The target was the virus tail fiber assembly protein lambda gpK, from Pantoea.

Target sequence: MKNYVFSAKNNAFYPIVLRSDYEKAGTWPEDGIEVEDNVFEQFSGLAPEGMIRIAGNNGLPLWQNSSPSTPEQKIEIARNQKSLLINTAISFINDKQWGGKYSLGRLSEDEIIKYKLWLDYLDKLEAVDFQEGIPDIWPEKPE

Starting binder: SFRYDREAVRRAVEERVPEDKVVGVEVKVLLDDDPDDPTVPVDLIVRAVNGQELIIPMALRRLR

Predicted starting complex, target first:
């Protein structure tokens, strides 16, 4: 089954079922090549470690070994890691509803201790910067 | 401007990128010109921790 095209120009996959919508929006890729669904499944997700997706000479996707990271790329990856850790912690705290429960006196002593530890963790994460390089050790997540 | 099921977005993203590798997701509406259409075509723009940006096209169901 060929449910997708791959655009070498855009290095991206587009579902054929949405073609008319993309055409109305003026964004359907003119260079798209229809691909088997297994090609889409193999190449459409997160790149394997150390690899990037490129468009080959035949206009189809392939995995290529990444060049060694530049200092700028290493910093960008570290910034992404910081954002991920912060967002995960915020979501964890929000899922527990600790903020509202604390305000209403609905937290146990143990929960108050955990809440304070998670807020301290967020503060430590926010304090991480990269002006002198990437830190060797990230703040440790509370249990 | 249209309302959609955030869980449907989360599931679609997780099929391509493990949740613990997702830094952010943007829902980019391609076209919303018919309020009677039960779905709206979007691009999910996913930023992964490794610096990769992925485009996940999908049709999102319109919620009331």
């Amino acid at each position: 089954m060929k449910n997708y095209v791959f655009s070498a120009k855009n290095n991206a996959f587009y579902p054929i079922v949405l073609r008319s919508d993309y055409e109305k929006a003026g964004t359907w890729p003119e260079d798209g090549i229809e691909v088997e669904d297994n090609v889409f499944e193999q190449f459409s997700g997160l790149a394997p470690e150390g690899m990037i997706r490129i468009a080959g000479n035949n206009g189809l996707p392939l995995w290529q070994n990444s060049s060694p990271s530049t200092p700028e790329q290493k910093i960008e990856i570290a910034r992404n890691q910081k954002s991920l850790l912060i967002n995960t912690a915020i979501s964890f705290i929000n899922d527990k509803q600790w903020g509202g429960k604390y305000s209403l006196g609905r937290l146990s002593e143990d929960e108050i201790i955990k809440y304070k530890l998670w807020l301290d963790y967020l503060d430590k994460l926010e304090a991480v910067d990269f002006q002198e390089g990437i830190p060797d050790i990230w703040p440790e997540k509370p249990e | 401007s249209f309302r959609y099921d955030r869980e449907a977005v989360r599931r679609a993203v997780e099929e391509r990128v493990p949740e613990d590798k997702v830094v952010g997701v943007e829902v980019k509406v391609l076209l919303d010109d018919d309020p009677d259409d039960p779905t709206v075509p979007v691009d999910l723009i996913v930023r992964a921790v490794n610096g990769q940006e992925l485009i996940i096209p999908m049709a999102l169901r319109r919620l009331r």

All structures and outcomes here came from comparing computer predictions, and none was measured.

## Trial 1

The swaps P41V, V49P and N50R together scored below the starting binder, the initial parent sequence. The binder's loop residue Val49 had packed against target Asn80, Gln81 and Leu84 and made a backbone hydrogen bond to Asn80, whereas proline only grazed Gln81. Binder Val41 added a contact with target Tyr22 and Arg50 stayed peripheral, but the pose shifted, and no single swap could be blamed.

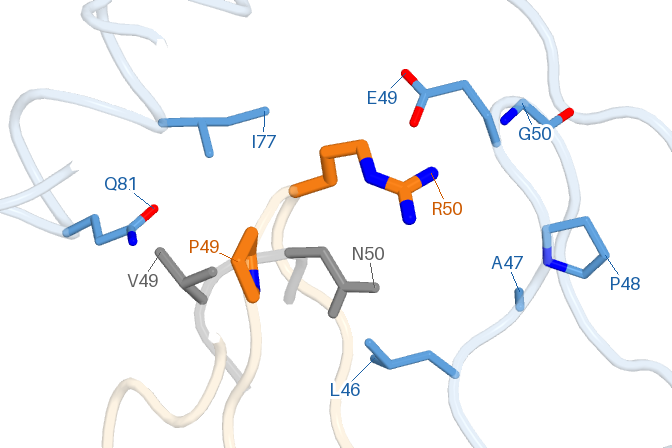
N50R and V49P near target Leu46 to Gly50, Ile77 and Gln81, with old side chains gray, new ones orange and target residues blue. Throughout, dashed lines are the polar contacts of just the one model drawn; the discussion ignores those that don't recur across predictions.

## Trial 2

V17F was predicted to be harmful. In this binder loop, valine had rested on target Leu46, and phenylalanine reached Gly45 as well. However, binder Gln52 lost its contacts with both, and Val49 its hydrogen bond, suggesting that the larger ring disturbed the surrounding fit.

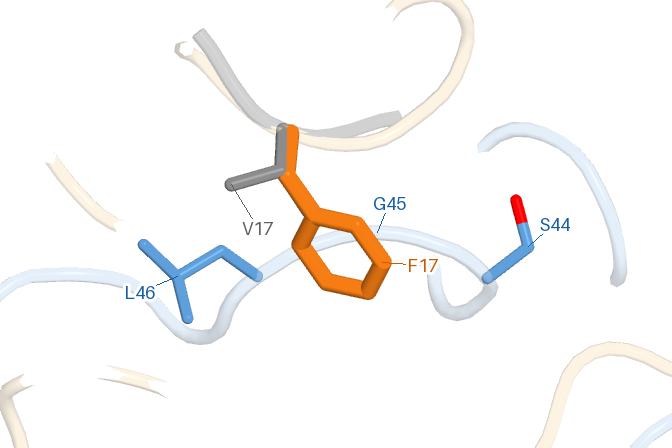
V17F beside target Ser44, Gly45 and Leu46.

## Trial 3

Combining V17F, V23N and Q52W scored far below the parent sequence. Binder Val17 and Gln52 had both touched target Leu46, while Val23 had packed on target Asn80. The variant could not be placed reliably, so the separate effects remained unknown.

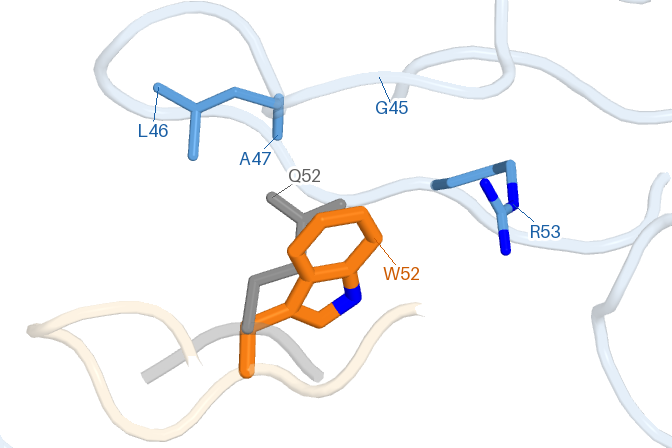
Q52W near target Gly45, Leu46, Ala47 and Arg53, overlaid on the parent pose.

## Trial 4

Predicted binding was much weaker with P18N, D43G and N50I. Binder Pro18 had lain against target Leu46, Asp43 had hydrogen-bonded to target Tyr22, and Asn50 had made little contact. Glycine can destabilize a strand such as the one holding position 43, but without a trustworthy pose this was conjecture.

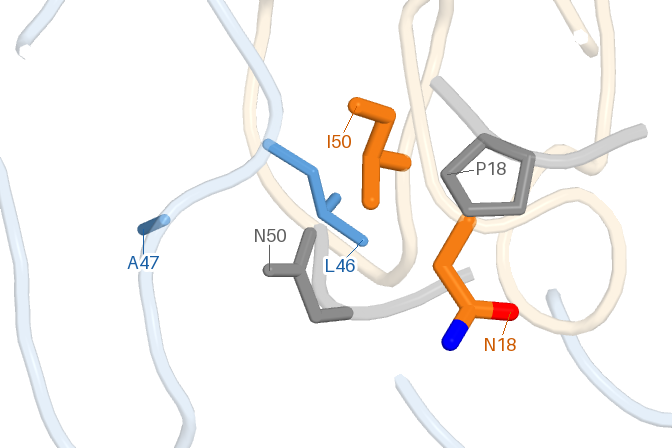
N50I and P18N near target Leu46 and Ala47, overlaid on the parent pose.

## Trial 5

P18L alone scored below the parent sequence. Leucine failed to keep proline's contact with target Leu46, and the binder lost hydrogen bonds from Arg16 to that residue and from Gln52 to target Gly45. Proline's rigid ring may have shaped this loop in a way that hydrophobicity could not replace.

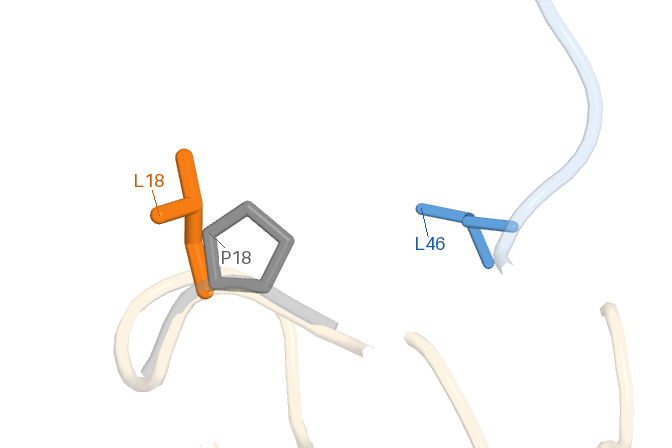
P18L beside target Leu46.

## Trial 6

Q52A weakened predicted binding. From the binder's third strand, glutamine had packed on target Leu46 and hydrogen-bonded to the backbone of Gly45 and Ala47. Alanine made no lasting contact, probably because this exposed backbone called for a longer, polar partner.

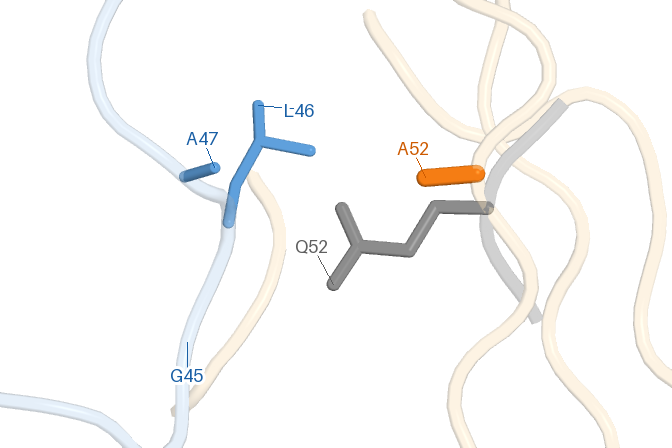
Q52A facing target Gly45, Leu46 and Ala47.

## Trial 7

L31I was predicted to be harmless but no help, and was not kept. This binder loop position still packed on target Lys24 and now touched Ala25 too. Rearranging a side chain of the same size apparently mattered little.

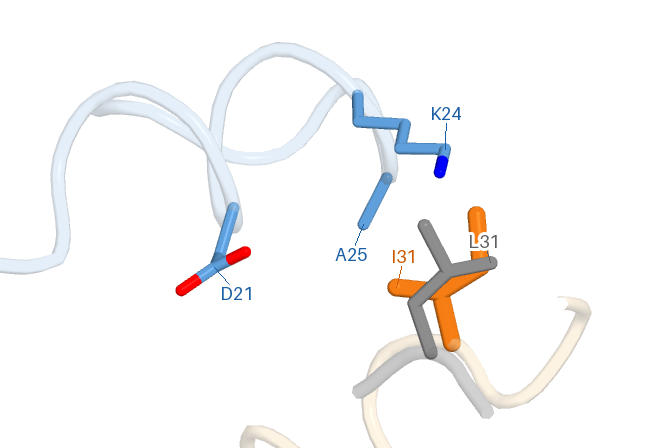
L31I near target Asp21, Lys24 and Ala25.

## Trial 8

V22W, L30W and L54N together scored far below the parent sequence. Binder Val22 had only brushed target Leu84, while Leu30 had packed on target Tyr22 and Leu54 on Gly45. Added bulk or lost hydrophobic packing could have been responsible, but no dependable pose emerged to distinguish them.

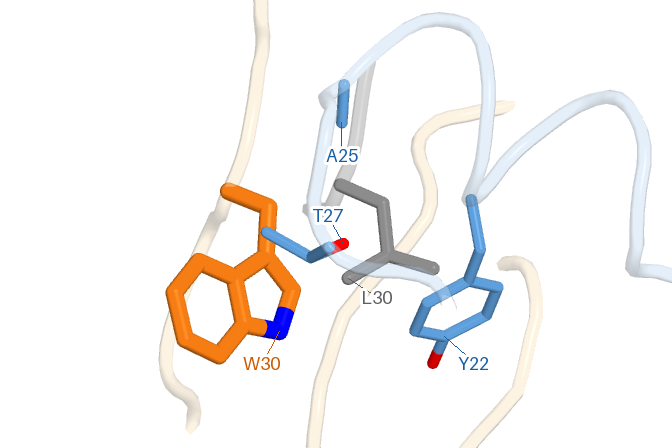
L30W near target Tyr22, Ala25 and Thr27.

## Trial 9

R47D left predicted binding about the same and was not adopted. The binder's second strand lost its salt bridge to target Glu76, and Val49 lost its hydrogen bond to target Asn80. Tolerance of a charge reversal suggested that the bridge contributed little, as is common for exposed ion pairs.

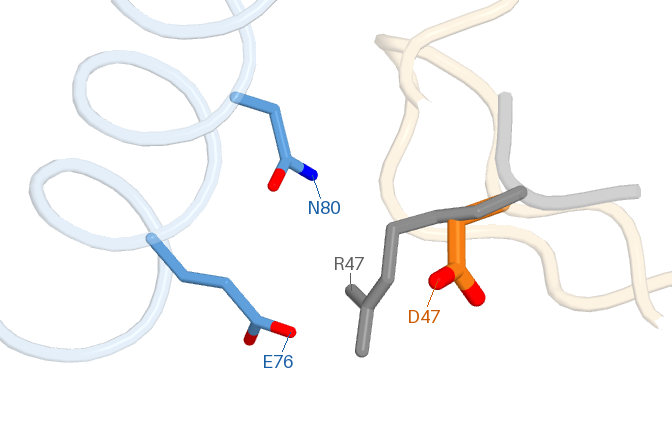
R47D near target Glu76 and Asn80.

## Trial 10

The set D20P, K21Y and V49L was predicted to be very harmful. Among these binder loop residues, Asp20 had skimmed target Leu84, Lys21 had packed on Leu46, and Val49 had sat against the helix bearing Asn80. The variant's placement was too uncertain to explain the drop.

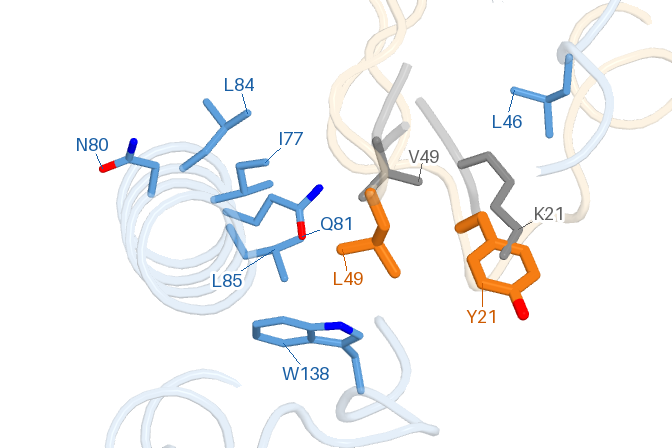
V49L and K21Y near target Leu46, Asn80, Gln81 and Leu84.

## Trial 11

With V23P, predicted binding became much weaker. Valine in the binder's first strand had packed on target Asn80, whereas proline met Gln81 and Leu85. Binder Pro18 and Lys21 both left target Leu46, and Val49 lost its hydrogen bond. Proline lacks a backbone NH and may have distorted the strand and preceding loop.

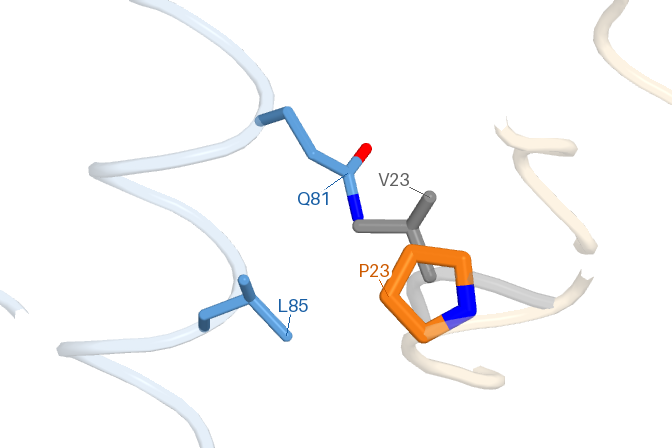
V23P near target Gln81 and Leu85, with the old binder overlaid on the new pose.

## Trial 12

M58G scored about level with the parent sequence and was set aside. Methionine in the binder's third strand had hardly reached target Leu18, while glycine made a backbone hydrogen bond to Tyr22. New packing on target Phe13, Leu18 and Tyr22 may have been offset by losses at Pro15, Gly45 and Leu46.

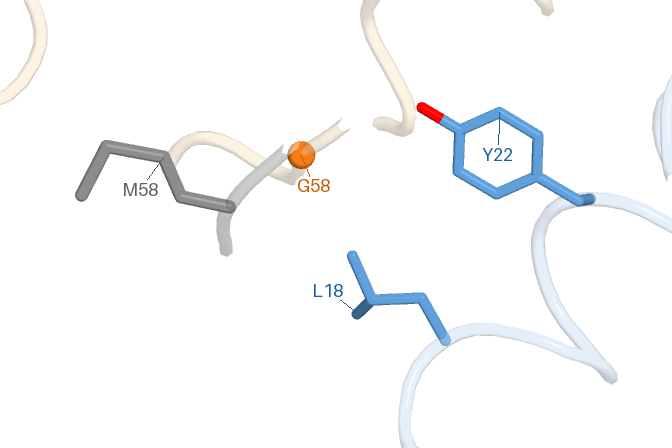
M58G near target Leu18 and Tyr22.

## Trial 13

L31A was predicted to be helpful and entered the parent sequence. Binder position 31 traded packing on target Lys24 for Ala25. Binder Pro41 gained contact with target Tyr22 and Pro57 with Phe13, although Val49 lost its hydrogen bond. Since isoleucine had been neutral here, the smaller size plausibly let the binder settle better.

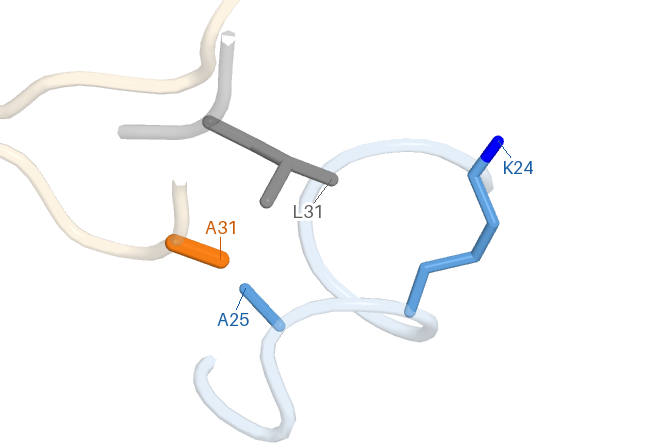
L31A beside target Lys24 and Ala25.

## Trial 14

Q52E scored above the parent sequence and was carried forward alongside L31A. Binder Glu52 kept the hydrogen bond to the backbone of target Ala47, but lost glutamine's bond to Gly45 and its packing on Leu46 and Ala47. These contacts did not explain the gain, though a carboxylate can be a stronger hydrogen-bond acceptor than an amide.

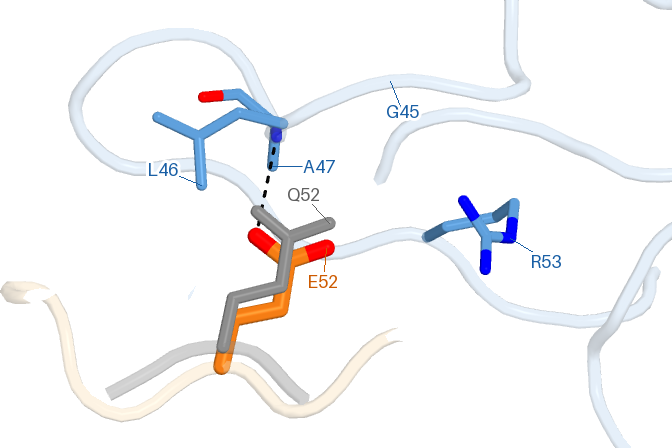
Q52E near target Gly45, Leu46, Ala47 and Arg53.

## Trial 15

A59E made predicted binding much weaker. Alanine in the binder's third strand had lightly touched target Leu18 and Asp21. Glutamate packed on Leu18 but brought negative charge close to Asp21, and binder Asp37 lost a salt bridge to target Lys24. Repulsion was a likely cause.

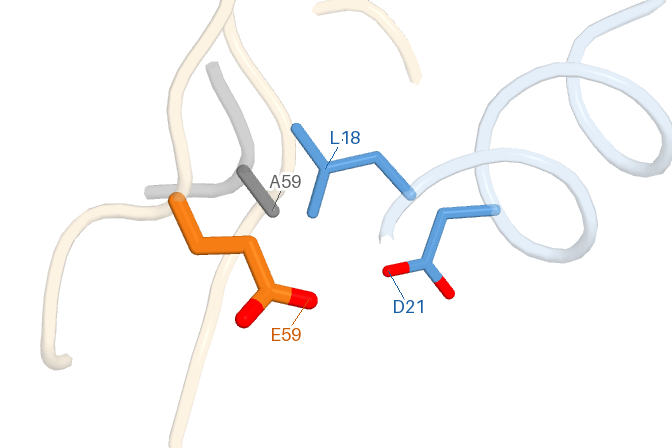
A59E beside target Leu18 and Asp21.

## Trial 16

N50S, G51L and M58T together strengthened predicted binding and were kept. Binder Gly51 had scarcely reached target Asn80, whereas leucine packed against Gln73, Glu76 and Ile77, offering a nonpolar surface to that helix. Binder Ser50 stayed marginal, and Thr58 retained a backbone hydrogen bond to target Tyr22 that Met58 had by then acquired.

Elsewhere, binder Arg16 switched its hydrogen bond from target Leu46 to Phe13, Thr39 bonded to target Asp21, and Asp43 lost its bond to Tyr22. Leu51 was a plausible source of the gain but was never tested alone.

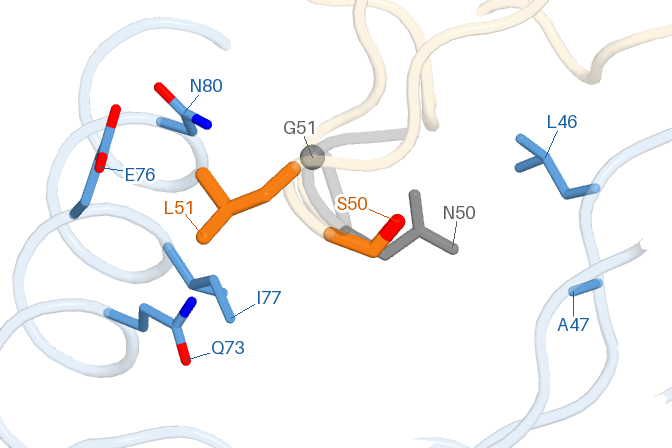
G51L and N50S near target Leu46, Ala47, Gln73, Glu76, Ile77 and Asn80.

## What the predictions favored

The best design carried L31A, N50S, G51L, Q52E and M58T. It scored far above the start, with a confidently predicted interface.

Final binder: SFRYDREAVRRAVEERVPEDKVVGVEVKVLADDDPDDPTVPVDLIVRAVSLEELIIPTALRRLR

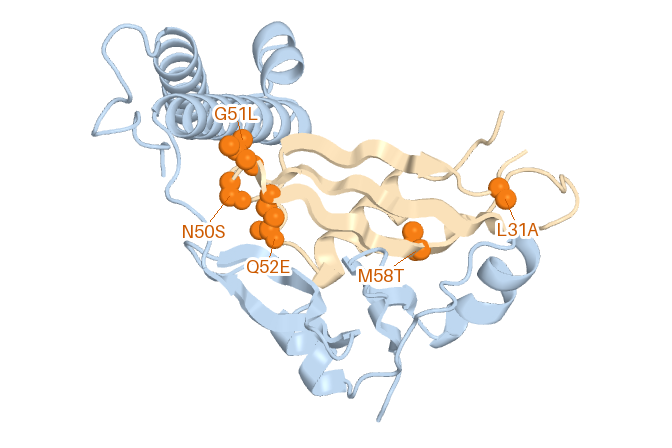
The final complex, with the target pale blue, the binder pale orange and the changed side chains as orange spheres.

At the target's Gly45 to Ala47 loop, the predictions favored packing from binder Val17, Lys21 and Leu54, with a long polar side chain at 52, preferably glutamate, bonding to Ala47. Along the target helix from Gln73 to Gln81, they favored aliphatic binder residues: Val23, Val49 and probably Leu51.

Around target Tyr22, the favored arrangement combined packing from binder Leu30, Pro41 and Pro57 with backbone hydrogen bonds from Val42 and Thr58. Pro57 also covered target Ala12 to Tyr14, and small alanines suited binder positions 31 and 59.

The predictions argued against phenylalanine at binder position 17, leucine in place of Pro18, proline at 23, alanine at 52, and glutamate at 59 beside target Asp21.